# Shaping a minibinder against MbtH protein

This site on MbtH protein poses a mixed chemical problem. Tryptophans, prolines and methionines lie among charged side chains and exposed backbone groups, so a binder has to cover greasy surface while paying for any polar group it takes out of water.

Target sequence: MSFDNENGTFKVLVNHEEQYSLWPSYKSVPGGWQDVGVEGDKETCLAYINTHWTDMRPLSLRQAMDQ

Starting minibinder, 82 residues: MNELKEYKKERFNEKKKQVKNLPEEKKEKEYKIIEETLKVTVKNYEKAMKEAEEEDLEDIKELFIIMIELMTDKMFDELKNQ

Computed backbone of the complex, before any changes:
């Protein structure tokens, strides 16, 4: 994949459905995604995601189901 | 455009093989949740691609692919550990 450089710096992005993804820090943030303020090596970013994204259901689905 | 639909389908089927030893009743319930999660995610992708600036299209696709990988890895790991 285009992110095979494990020595690079990454940042964590989230969308409005509270879903997370990983992005190279040098790349701009495309529309629909927000920088959560975490930047570091791939492992650091993945650890953040693993800790903070605990319910994989999109926000809209969670609201529909938990209601 | 249809790439993500096919990708999620292949990913879901591949992951199902890794957890086939779980009790049937538990699997059916969790599979439905995972399927709905993927369905809404692809629907959101399609909307995002329609609304995106042309310069963002490839990046948005990559972000969704990475997200689906992270999502499915976690959801099936949790299912396997139940």
């Amino acid at each position: 994949m285009s992110f095979d450089n494990e020595n690079g710096t990454f940042k964590v992005l989230v969308n409005h459905e509270e879903q997370y993804s990983l992005w190279p820090s040098y790349k701009s943030v495309p529309g629909g995604w927000q920088d959560v303020g975490v930047e570091g090596d791939k492992e650091t970013c993945l650890a953040y995601i693993n800790t903070h994204w605990t319910d994989m259901r999109p926000l809209s689905l969670r609201q529909a189901m938990d209601q | 455009m249809n790439e993500l639909k096919e990708y999620k389908k292949e990913r879901f089927n591949e992951k199902k093989k890794q957890v086939k030893n779980l009790p049937e009743e538990k699997k059916e319930k969790e599979y439905k949740i995972i399927e709905e999660t993927l369905k809404v995610t692809v629907k959101n992708y399609e909307k995002a691609m329609k609304e995106a600036e042309e310069e963002d299209l490839e990046d948005i696709k990559e972000l969704f692919i990475i997200m689906i990988e992270l999502m499915t890895d976690k959801m099936f790991d949790e299912l396997k550990n139940q």

All structures and shifts in binding described here were computed from modelled interfaces, not measured. Each candidate was built on the reference, meaning the best design up to that point, and every change was made in the binder.

## 1. Positions 33, 59, 62 and 63

In the model, I33→H, D59→Y, E62→G and L63→M appeared to compromise binding. Y59 lay against target F3, W23 and P24 but gave up the salt bridge to target K27. G62 lost its packing on target M1 and W23, and M63 no longer reached target L13 or P30. The lost charge pair and a flexible glycine in helix 3 may both have contributed.

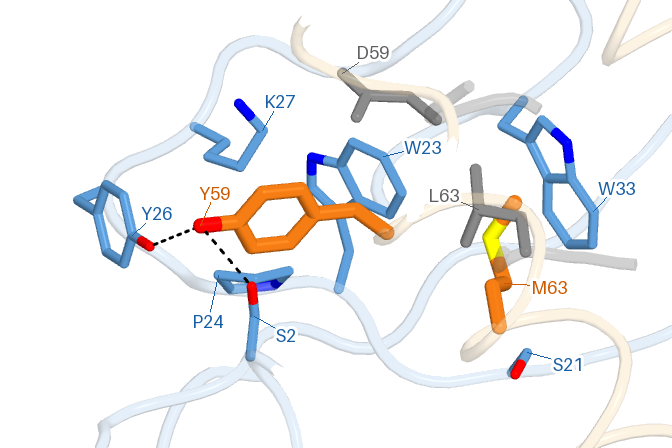
L63→M and D59→Y near target S21, W23, K27 and W33, with old side chains gray, new ones orange and target residues blue. Dashes in these pictures mark polar contacts in a single prediction; the text counts only contacts that most of the models share.

## 2. Positions 37, 56, 66 and 74

Against the reference, T37→L, D56→I, I66→Y and K74→Y were predicted to be far worse. I56 lost the hydrogen bond to the target's G31 backbone, and Y74 traded bonds with target N50 for one to the T54 backbone. Y66 reached beyond target F3 to L22, K42 and L46, but that wider coverage did not rescue the set.

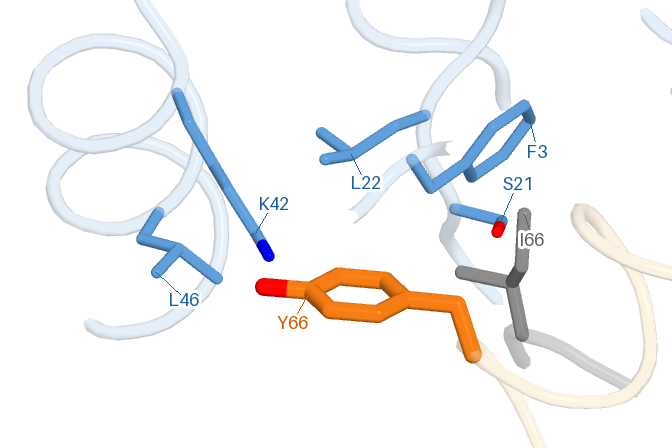
I66→Y beside target F3, L22, K42 and L46.

## 3. Positions 37, 60, 62 and 70

Once T37→L, I60→F, E62→K and L70→F were introduced, predicted binding became much weaker. F70 settled against target L46, I49, N50 and W53, a patch leucine had only grazed. However, the binder shifted, and helix 2 lost contacts with target Q19, R57 and P58. The added bulk may have been hard to fit all at once.

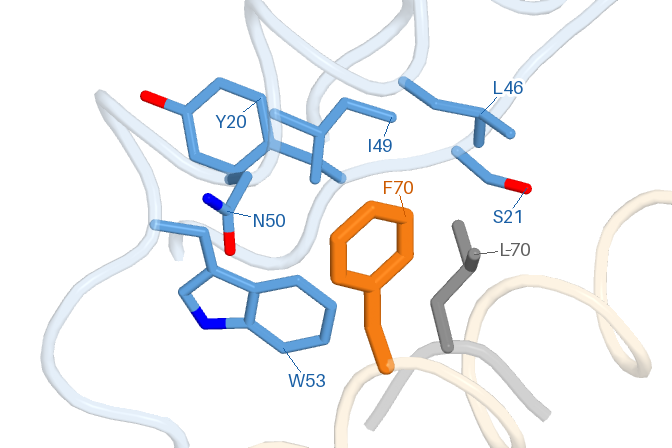
L70→F beside target L46, I49, N50 and W53.

## 4. Positions 56, 59 and 74

The set D56→N, D59→G and K74→P fell far below the reference in the calculation. The hydrogen bonds to target G31 and N50 disappeared, as did the salt bridge to target K27. Proline lacks the backbone NH a helix needs and glycine favors disorder, so helix 3 itself probably suffered too.

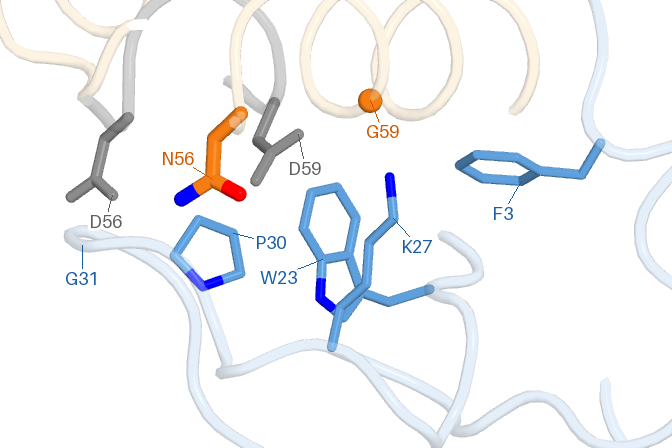
D59→G and D56→N near target W23, K27, P30 and G31.

## 5. Positions 59, 71 and 74

D59→I, M71→W and K74→M appeared strongly detrimental to modelled binding. W71 stayed on target W53 and M56 and added a hydrogen bond to the latter's backbone. Meanwhile, I59 lost the charge pair with target K27, and M74 touched target N50 without lysine's hydrogen bonds. Those polar losses may have outweighed the gain.

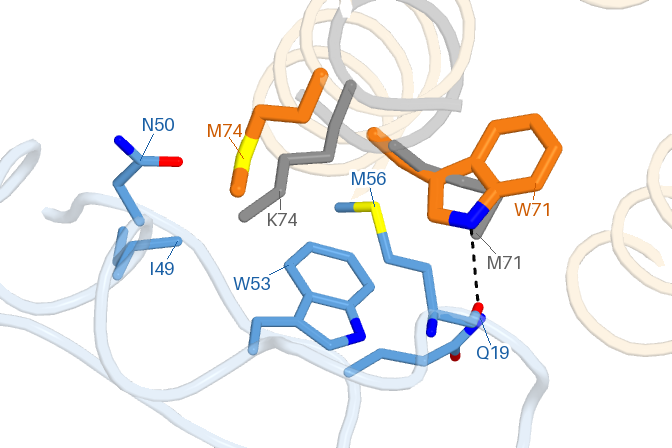
K74→M and M71→W near target N50, W53 and M56.

## 6. Positions 56, 70 and 71

As computed, D56→G, L70→M and M71→I appeared neutral. In a shifted pose, M70 made firmer contact with target I49 and N50, while I71 kept methionine's partners, target W53 and M56. G56 let go of target P30 and G31, and binder D59 lost its salt bridge, so gains and losses may have cancelled. The reference stayed.

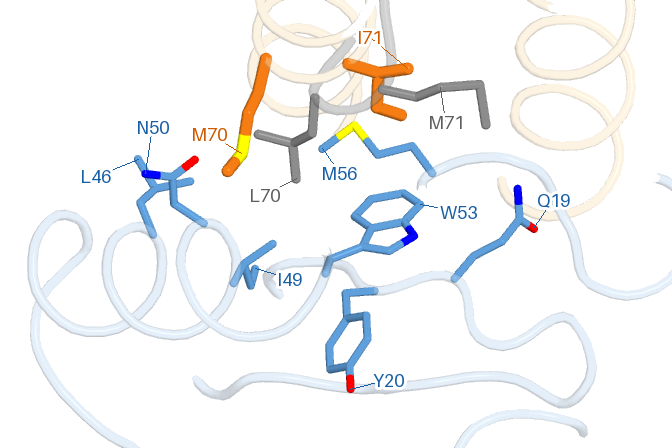
L70→M and M71→I near target I49, N50, W53 and M56.

## 7. Positions 51, 59 and 70

Compared with the reference, E51→G, D59→E and L70→I were predicted to be about equivalent, and were not kept. Binder position 51 had no stable contact either way. E59 replaced the salt bridge to target K27 with packing and bonded to the target's M1 backbone, while I70 rested on target I49 and W53. Both interface changes conserved side-chain character, which may explain the tolerance.

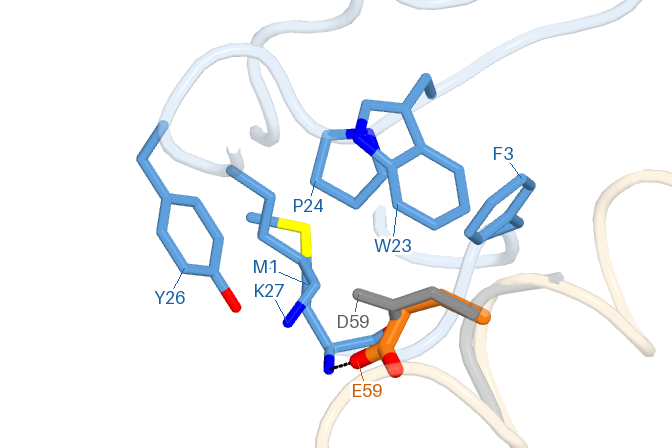
D59→E near target M1, F3, W23 and K27, with the old binder laid onto the new pose.

## 8. Positions 21, 64 and 66

With N21→D, F64→Y and I66→V in place, the design became a tighter predicted binder. D21, in a loop, had no lasting target contact, and Y64 kept an aromatic ring on target W33. The smaller V66 touched target L22 as well as F3. These modest differences do not clearly explain the gain. All three changes were carried forward.

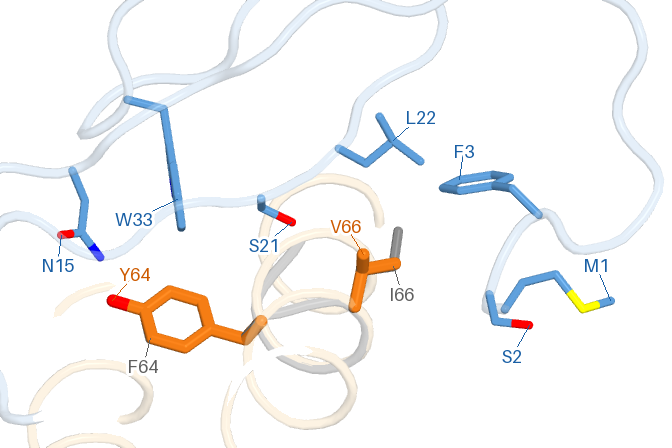
I66→V and F64→Y near target F3, L22 and W33.

## 9. Positions 59, 60 and 74

The combination D59→E, I60→A and K74→L underperformed the new reference in the model. E59 kept only target W23, losing the salt bridge, and A60 hardly reached target P30. L74 lay against target W53 and M56, but its hydrocarbon side chain could not replace lysine's hydrogen bonds to target N50.

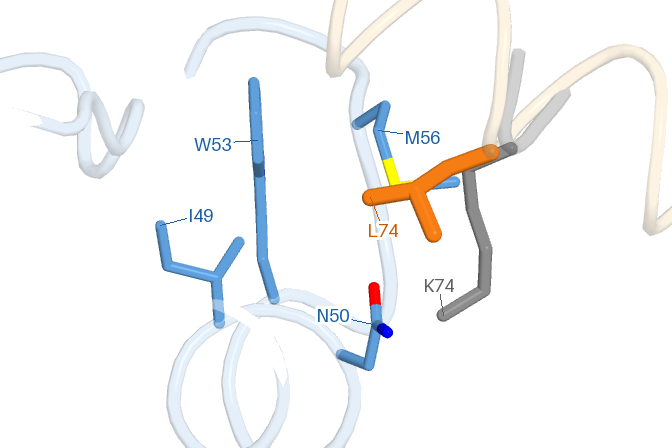
K74→L beside target I49, N50, W53 and M56.

## 10. Positions 37, 69 and 78

T37→S, E69→R and E78→D appeared inconsequential for predicted binding, and were left behind. S37 held target P58 but lost R57, and binder position 78 went from a faint contact to none. R69 formed a salt bridge with target D4, perhaps only enough to offset small losses elsewhere.

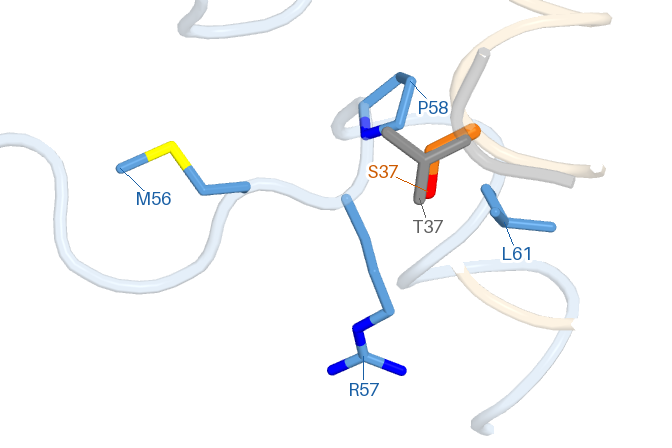
T37→S beside target M56, R57, P58 and L61.

## 11. Positions 36, 62 and 66

According to the model, E36→M, E62→Y and V66→Y weakened binding. M36 still touched target L61, while Y62 moved from target W23 to F3. Y66 left target F3 and extended to K42 and L46. Both candidates with tyrosine at 66 had now lost ground, suggesting a preference for something smaller, although neither isolated it.

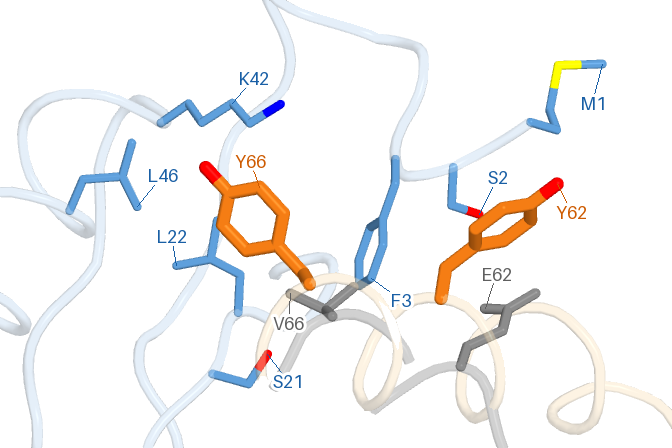
V66→Y and E62→Y near target F3, L22, K42 and L46.

## 12. Positions 41, 59, 66 and 74

Next to the reference, T41→Y, D59→L, V66→T and K74→V came out far worse in the prediction. Y41 exchanged its hydrogen bond to target Q19 for packing, T66 lost target F3, and V74 lost target N50. L59 could not pair with the charge of target K27, and although binder E55 and D56 took up that role, it evidently was not enough.

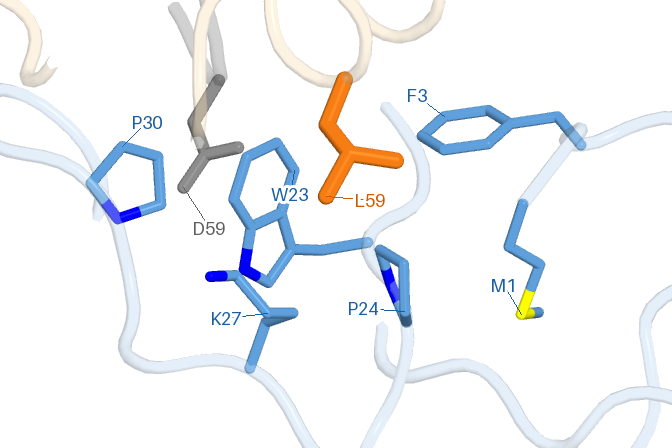
D59→L beside target W23, P24 and K27.

## 13. Positions 36, 62 and 64

After E36→I, E62→D and Y64→I went in, the design was expected to bind more weakly. Their partners, target L61, W23 and W33 respectively, were all retained, so the direct contacts explain little. Isoleucine may cover a tryptophan less well than a flat ring does, and binder T37 also lost target R57 and P58.

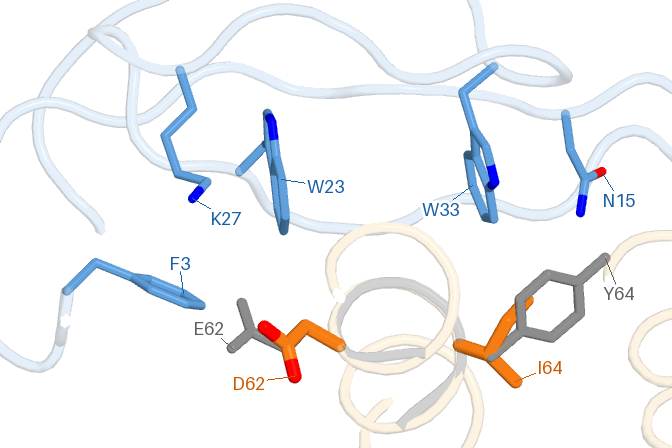
E62→D and Y64→I near target F3, W23 and W33.

## 14. Positions 36, 37 and 62

The set E36→Y, T37→W and E62→L trailed the reference by a wide computed margin. Y36 remained on target L61, W37 added target M56 to R57 and P58, and L62 swapped target W23 for F3. The contacts do not account for so large a drop, though crowding by adjacent large rings on helix 2 is possible.

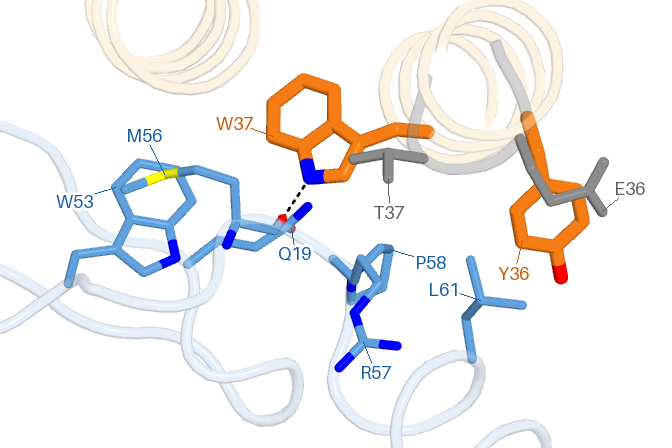
T37→W and E36→Y near target M56, R57, P58 and L61.

## 15. Positions 36, 67 and 70

E36→L, M67→I and L70→F appeared beneficial to predicted binding, and all entered the reference. L36 gave target L61 a nonpolar partner. I67 kept target Q19, W33 and W53 while exchanging Y20 for S21. F70 left target L46 and spread across I49, N50, W53 and M56. The same phenylalanine was in candidate 3, so that loss probably reflected its accompanying changes.

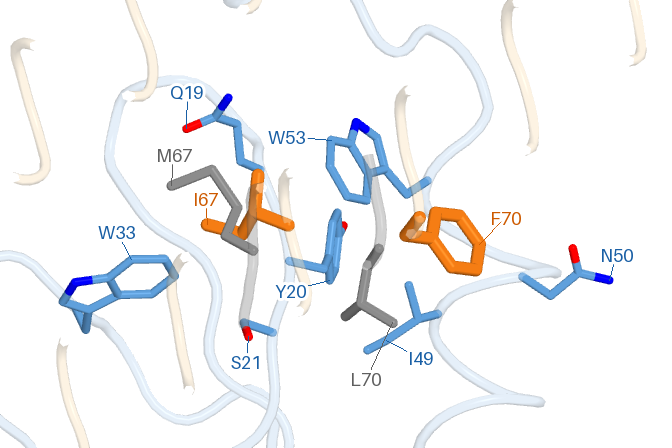
M67→I and L70→F near target S21, W33, I49 and W53.

## 16. Positions 63, 65, 70 and 71

In the calculation, L63→A, I65→M, F70→R and M71→Q appeared to boost binding, and became the reference. R70 kept phenylalanine's packing partners and added hydrogen bonds to the target's N50 side chain and N50 and W53 backbone. Q71 likewise kept its packing and bonded to the target's M56 backbone. Long side chains with polar tips plausibly suit this patch because they both cover it and satisfy its exposed groups.

A63 shed leucine's packing but retained its backbone bond to target S21. Binder M65 made no stable contact.

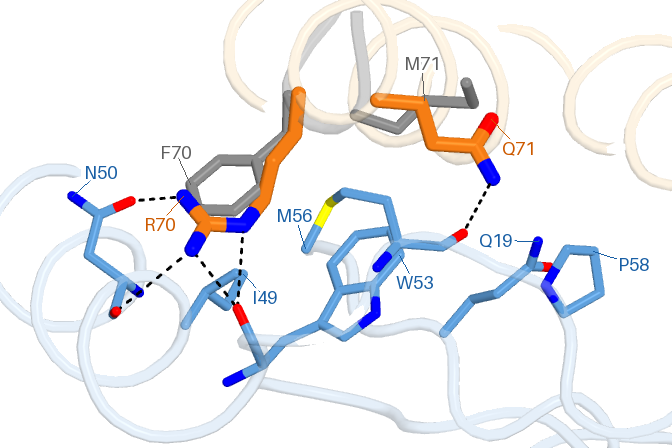
F70→R and M71→Q near target I49, N50, W53 and M56.

## 17. Positions 63, 67 and 70

Against that reference, A63→L, I67→M and R70→L, all returns to starting residues, were predicted to be far worse. L63 regained target L13, W23, P30 and W33, and M67 regained target Y20. L70, however, touched only target L46, with arginine's hydrogen bonds gone. That loss is a likely cause, though the three changes were not separated.

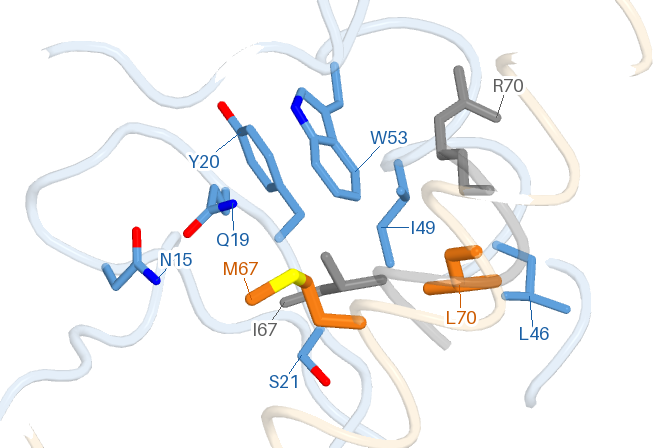
I67→M and R70→L near target Y20, L46, I49 and W53.

## What this target wants from a binder

Candidate 16 was the best design overall, predicted to bind far better than the start. It carried N21→D, E36→L, L63→A, F64→Y, I65→M, I66→V, M67→I, L70→R and M71→Q.

Final sequence: MNELKEYKKERFNEKKKQVKDLPEEKKEKEYKIIELTLKVTVKNYEKAMKEAEEEDLEDIKEAYMVIIERQTDKMFDELKNQ

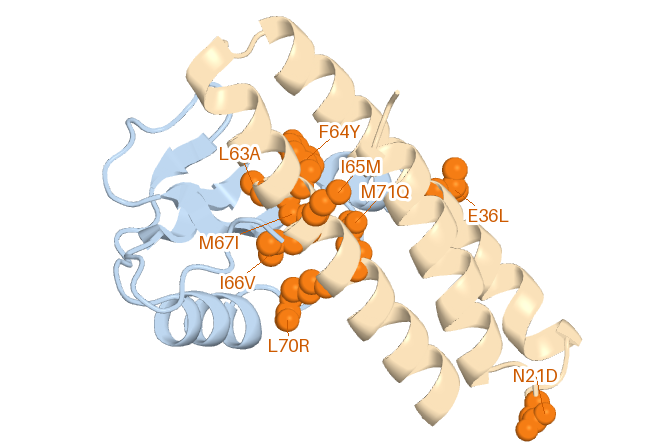
The final complex, with the target pale blue, the binder pale orange and side chains that differ from the start as orange spheres.

Because changes always came in groups, preferences at single positions remain inferences. On helix 3, the predictions favored an aromatic residue at 64 against target W33 and a branched hydrophobe at 67 against target W33 and W53. At 70 and 71 they favored arginine and glutamine, which both packed and hydrogen-bonded along the target's N50 to M56 stretch. Binder D56 and D59 supplied acids for target K27, and small side chains sufficed at 63 and 66.

On helix 2, the favored design placed I33, L36, T37 and V40 over target R57, P58, L61 and M65. Polar binder residues T41 and N44 bonded to target Q19 and E17.

The predictions disfavored every candidate that enlarged binder T37, put tyrosine at 66, removed the acid at 59, or replaced E62 or K74. Extra bulk was an unreliable route to better modelled binding, especially when it came at the cost of polar interactions.